A phenylalanine, the only aromatic residue at the site, sits on a strand among valines and prolines in this target, a peptidase inhibitor family I36 protein from Actinomycetes. The binder is an antibody Fv. All structures and binding effects here are computed, not measured, and may be mistaken.

Target: MSAISARVRPLRVAVPLAASIGLLLSTGSGTAQADTTADPATACPFSRTLCLFDQPDYNGARFTAQSLNPPTGVCVDLVEHGWGGTRARSAVNNAPQTPVLFAGSDCTGSPLPLSGNGLNASFTFDAKSVIVH

Starting binder: VH: DVQLQESGPSLVKPSQTLSLTCSVTGDSIEFQPASWIRKFPGNRLEYMGYVGFDGNTYYNPSLKSRISITRDTSKNQYYLDLNSVTTEDTATYYCANNFMRYWGQGTLVTVSA VL: DIVLTQSPATLSVTPGNSVSLSCRASQSVGTSLHWYQQKSHESPRLLIKAASTLVSGIPSRFSGSGSGTDFTLSINSVETEDFGMYFCQQDASDPATFGGGTKLEIK

H: and L: mark the binder's heavy and light chains, each numbered sequentially; unprefixed residues are the target's. Each candidate is made from, and compared with, the baseline, the best design so far.

In the starting design, H:F31 in CDR-H1 lies against V100, F102, P111 and P113, H:Y50 against P71 and T72, and H:Y58 against M1, which L:D94 grazes. What follows from H:F31L, H:Y50E, H:Y58M and L:D94L?

Result: Predicted binding is much weaker, with no reliable docking. Removing aromatic rings from the interface probably costs nonpolar contact, though the blame cannot be divided.

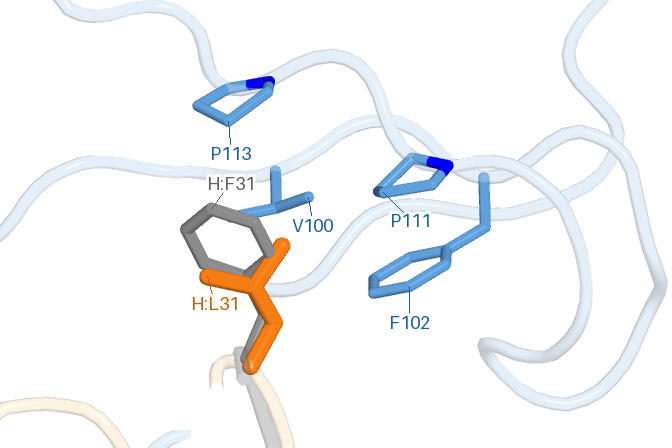
H:F31L beside V100, F102, P111 and P113, with the old side chain gray, the new one orange and target residues blue. Here and below, any dashes link polar atoms that lie close in one sampled model; the discussion ignores those that don't recur across predictions.

What if H:F31Y, at that same nonpolar patch, is paired with L:D94L in CDR-L3, where aspartate grazes M1?

Result: Predicted binding is stronger, and both substitutions enter the baseline. Tyrosine keeps phenylalanine's partners, while L:L94 meets P71. The pose shifts, adding T72 to the contacts of H:F99 and parting L:H34 from I4. Keeping the ring while adding a leucine against proline plausibly helps.

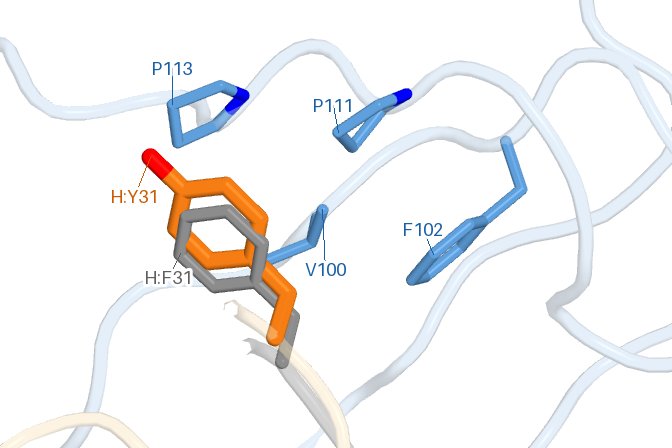
H:F31Y with V100, F102, P111 and P113.

H:Q32 hydrogen-bonds to the backbone of C107, H:N98 in CDR-H3 to that of D106 and C107, and H:P33 brushes T72 and I131. How do H:Q32E, H:P33S and H:N98S fare?

Result: The model finds no dependable pose, and predicted binding is far weaker. Serine may be too short to replace asparagine's bonds, and glutamate brings negative charge near D106.

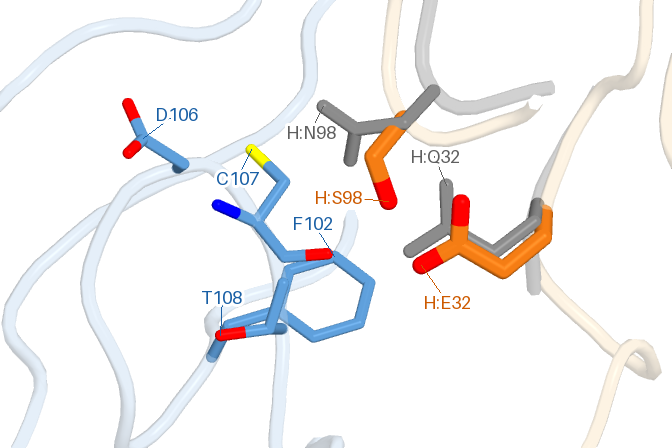
H:N98S and H:Q32E near F102, D106, C107 and T108.

The backbone of L:D91 now hydrogen-bonds to N69, while H:N98 holds the D106–C107 backbone. What do H:N98R and L:D91N do?

Result: They leave predicted binding much weaker and the placement uncertain. Arginine might seem a partner for D106, but it is probably too long for asparagine's backbone bonds.

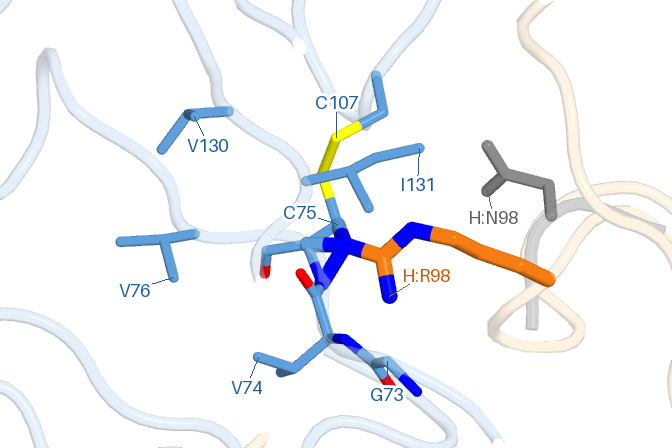
H:N98R near G73, V74, C75, C107 and I131.

H:F99 in CDR-H3 rests on T72, G73, V74, C75 and I131. H:Y50 contacts P71 and T72 and bonds to the P71 backbone; L:L94 touches P71, and L:S32 has no lasting partner. What comes of H:Y50R, H:F99P, L:S32G and L:L94G?

Result: Far weaker binding is predicted, without a settled complex. Proline and glycine likely leave nonpolar surface uncovered, and arginine may fit the P71 loop poorly.

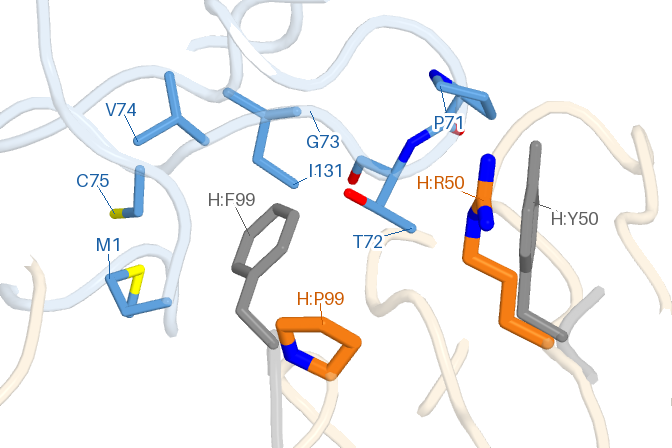
H:F99P and H:Y50R, overlaid on the baseline pose, with P71, T72, V74 and I131.

In CDR-H2, H:F53 leans on T98 and V100, and H:D54 on Q97. How does the interface respond to H:F53W and H:D54N, together with H:F99K at the V74 and I131 patch?

Result: Predicted binding is much weaker, and no convincing pose emerges. Lysine's charge on a largely nonpolar surface is a likely cause, which leaves the CDR-H2 substitutions hard to judge.

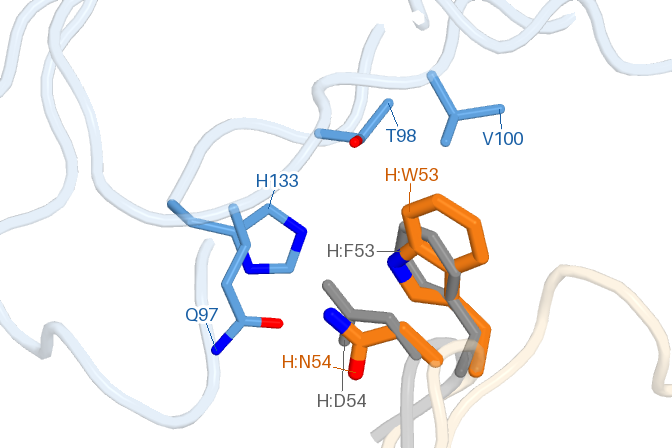
H:F53W and H:D54N, overlaid on the baseline pose, with Q97, T98, V100 and H133.

H:D27 skims T108 and G109, L:D91 bonds through its backbone to N69, and L:L94 lies on P71. What is the effect of H:D27N, L:D91P and L:L94R?

Result: Predicted binding is weaker. L:P91 keeps the backbone bond and L:R94 bonds to the P70 backbone, but H:N27 has no stable contact. H:Y50 loses both its packing and its bond at P71, and H:F53 trades T98 for I131. The new bond apparently does not repay the lost grip on P71.

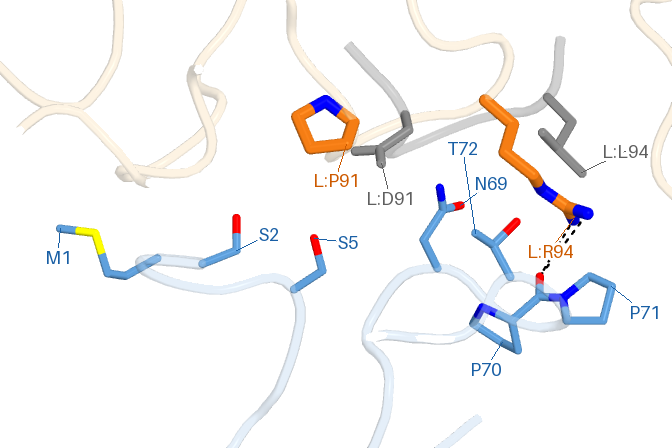
L:D91P and L:L94R with N69, P70, P71 and T72.

H:Y31 covers the F102 patch, H:F99 the V74 patch and L:L94 covers P71, while H:N56 just reaches Q97. What happens with H:Y31L, H:N56D, H:F99K and L:L94F?

Result: Docking becomes unreliable and predicted binding far weaker. Leucine at H:31 and lysine at H:99 each recur in a poor candidate, suggesting that these positions favor rings, although neither is tested alone.

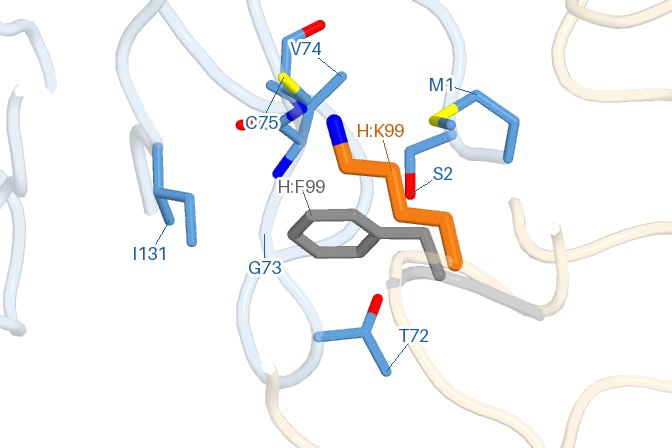
H:F99K, overlaid on the baseline pose, with T72, G73, V74, C75 and I131.

Where do H:Y50L, H:N98T and L:D91S lead, given that the old residues hydrogen-bond to P71, to D106 and C107, and to N69, respectively?

Result: Predicted binding is again much weaker, with no trustworthy pose. Leucine lacks tyrosine's hydroxyl and threonine lacks asparagine's amide, so bonds to both target loops may be lost.

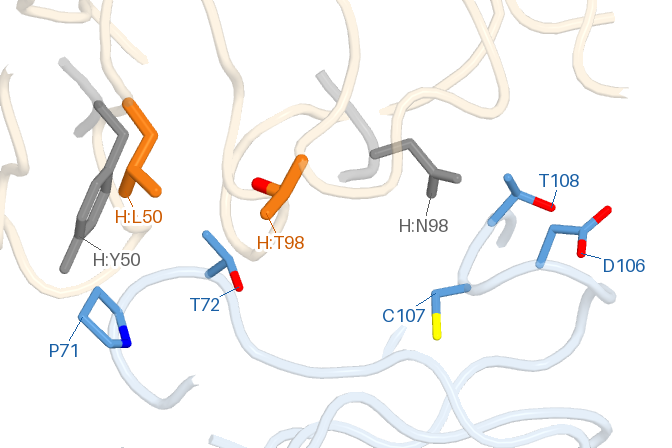
H:Y50L and H:N98T with P71, T72, D106, C107 and T108.

Besides the backbone bonds of H:N98, there are glancing contacts from H:D27 to T108 and G109, framework L:K49 to D106, and L:A92 to L68. What about H:D27Q, H:N98Q, L:K49L and L:A92K?

Result: This candidate has no well-defined pose and much weaker predicted binding. Glutamine keeps the amide at H:98 but extends it by a carbon, perhaps spoiling the geometry. Losing the lysine near D106 could also matter.

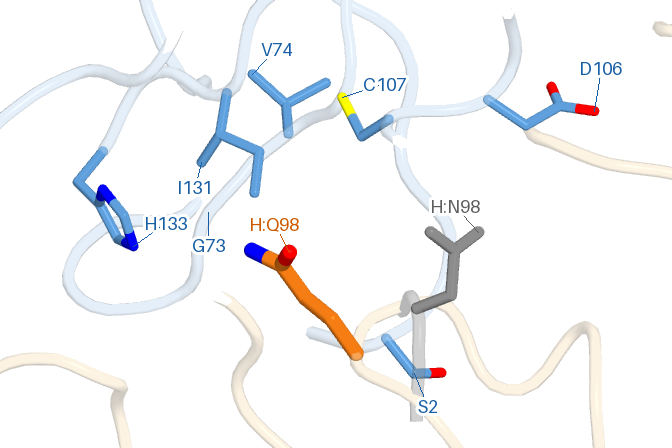
H:N98Q near V74, D106, C107 and I131.

H:Q32 bonds to the C107 backbone, whereas H:G55, H:M100 and L:G30 make no consistent contact. How do H:Q32V, H:G55D, H:M100L and L:G30D compare with the baseline?

Result: Predicted binding is stronger, and all four are carried forward. H:V32 gives up the bond to pack against F102, H:L100 meets A3, and neither aspartate finds a steady partner. In the shifted pose, H:D27 and H:Y102 reach T108 and L:D91 reaches A3, while packing lapses between H:Y50 and P71, H:F53 and V100, and H:D54 and Q97. Valine against the target's ring is a plausible contributor.

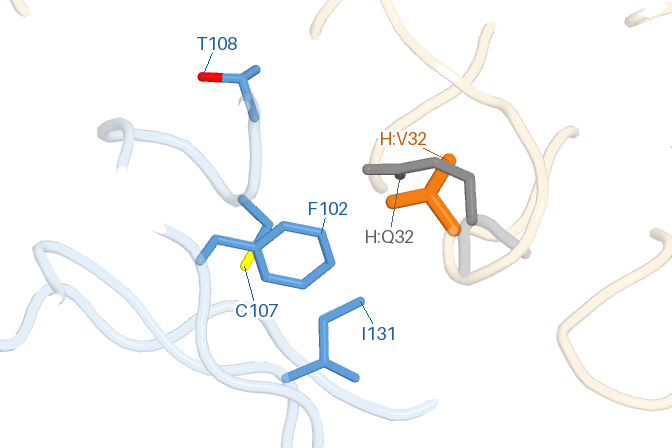
H:Q32V with F102, C107, T108 and I131.

H:Y31 now sits on V100, P111 and P113, and H:F53 on T98; L:T53 and L:A92 have no regular partners. What do H:Y31R, H:F53V, L:T53I and L:A92L bring?

Result: The prediction is far weaker binding, with the complex unresolved. Arginine puts charge against valine and prolines, and valine at H:53 may fall short of the target.

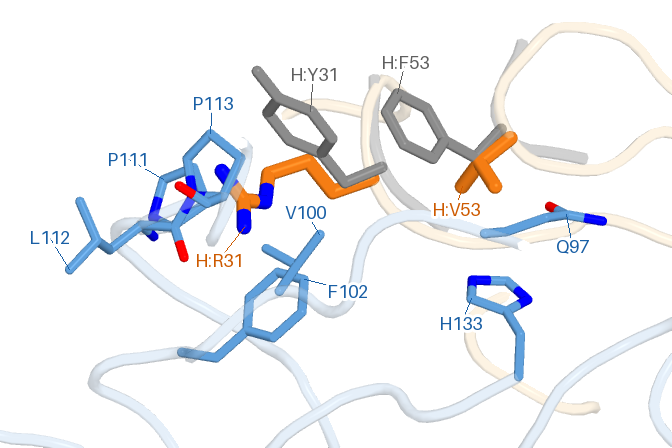
H:Y31R and H:F53V, overlaid on the baseline pose, with V100, F102, P111 and P113.

H:Y50 packs against T72 and bonds to the P71 backbone, H:L100 touches A3, and L:L94 grazes T72. What if H:Y50D, H:L100V and L:L94V join H:Y31D at the V100 patch?

Result: No credible pose remains, and predicted binding is much weaker. Short, charged aspartates probably cannot replace the tyrosines' broad packing surfaces.

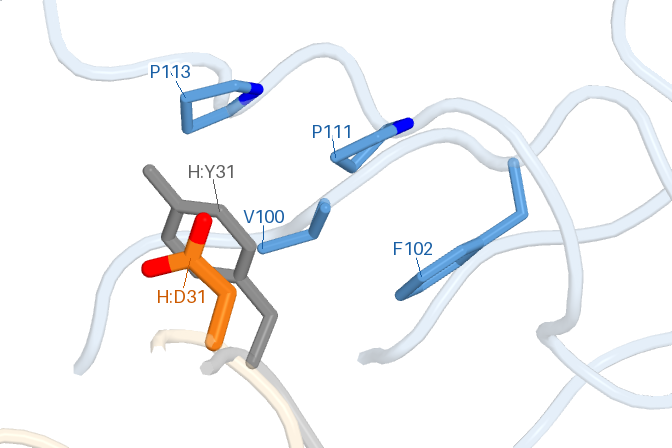
H:Y31D, overlaid on the baseline pose, with V100, F102, P111 and P113.

H:V32 contacts F102, H:F53 contacts T98, and H:R101 touches M1 and forms a salt bridge with D106. What do the conservative substitutions H:V32T, H:F53H and H:R101K change?

Result: Predicted binding is weaker. Lysine keeps the salt bridge but not M1. Threonine only brushes F102, C107 and I131, and histidine only skims Q97, T98, V100 and H133. These more polar side chains seem to loosen the packing.

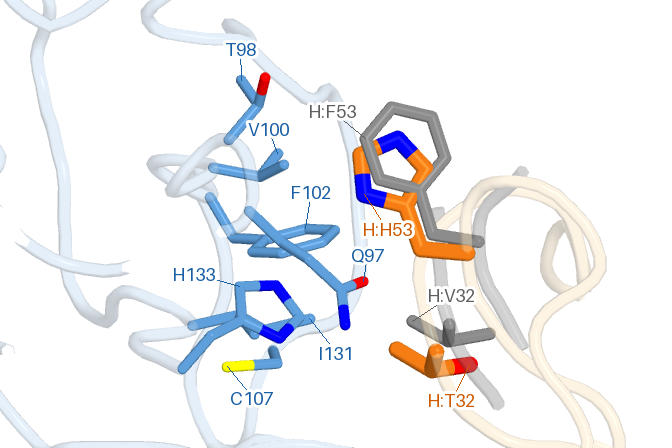
H:F53H and H:V32T with T98, V100, F102 and I131.

None of H:A34, H:Y58 and L:A92 holds a steady contact in the baseline. What is the outcome of H:A34S, H:Y58D and L:A92S?

Result: Binding is predicted to be stronger, and all three are kept. L:S92 bonds to N69 through its backbone, while H:S34 and H:D58 still lack lasting partners. The pose shifts: H:F53 regains V100, H:F99 packs on T72, and H:N56 hydrogen-bonds to Q97. No new side chain directly explains the gain, which may come from reseating the loops.

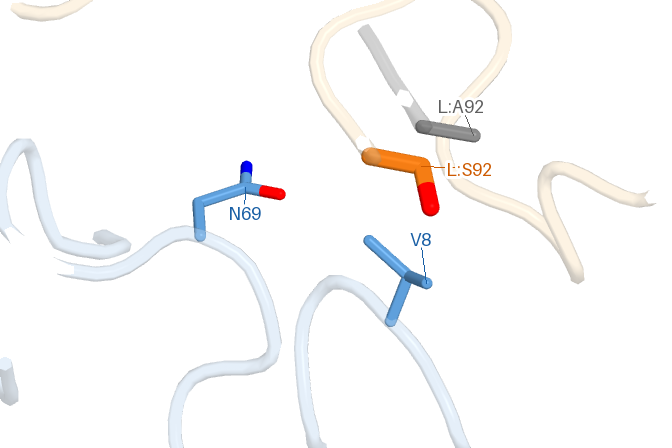
L:A92S with V8 and N69.

This candidate is the best overall, with a confidently modelled interface and much stronger predicted binding than the start. It carries H:F31Y, H:Q32V, H:A34S, H:G55D, H:Y58D, H:M100L, L:G30D, L:A92S and L:D94L.

Final binder: VH: DVQLQESGPSLVKPSQTLSLTCSVTGDSIEYVPSSWIRKFPGNRLEYMGYVGFDDNTDYNPSLKSRISITRDTSKNQYYLDLNSVTTEDTATYYCANNFLRYWGQGTLVTVSA VL: DIVLTQSPATLSVTPGNSVSLSCRASQSVDTSLHWYQQKSHESPRLLIKAASTLVSGIPSRFSGSGSGTDFTLSINSVETEDFGMYFCQQDSSLPATFGGGTKLEIK

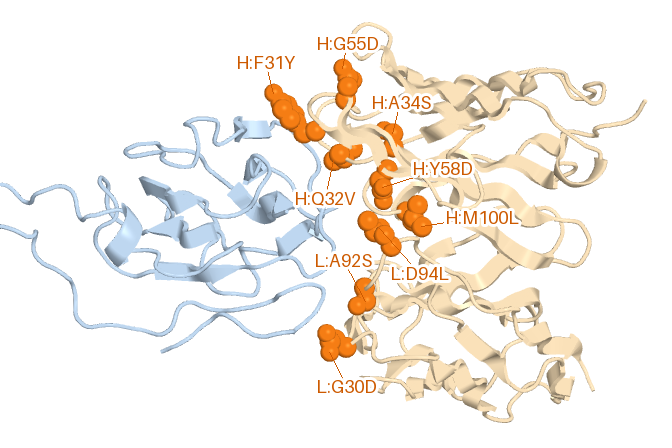
The final complex, target pale blue and binder pale orange, with side chains that differ from the start as orange spheres.

The predictions favor aromatic cover for this target: tyrosine at H:31 over V100, F102, P111 and P113, helped by valine at H:32; phenylalanine at H:99 over T72–C75 and I131; phenylalanine at H:53 on T98 and V100; and tyrosine at H:50, packing against T72 and bonding to its backbone.

Around these, they favor well-placed polar groups: asparagine at H:98 for the D106–C107 backbone, positive charges at H:101 and L:49 for D106, aspartate at H:27 for the G109 backbone, asparagine at H:56 for Q97, and bonds from L:91 and L:92 to N69.

They disfavor charged or smaller replacements for the rings, and every replacement tried for H:N98. Because substitutions always come in groups, these preferences are inferred from patterns rather than established singly.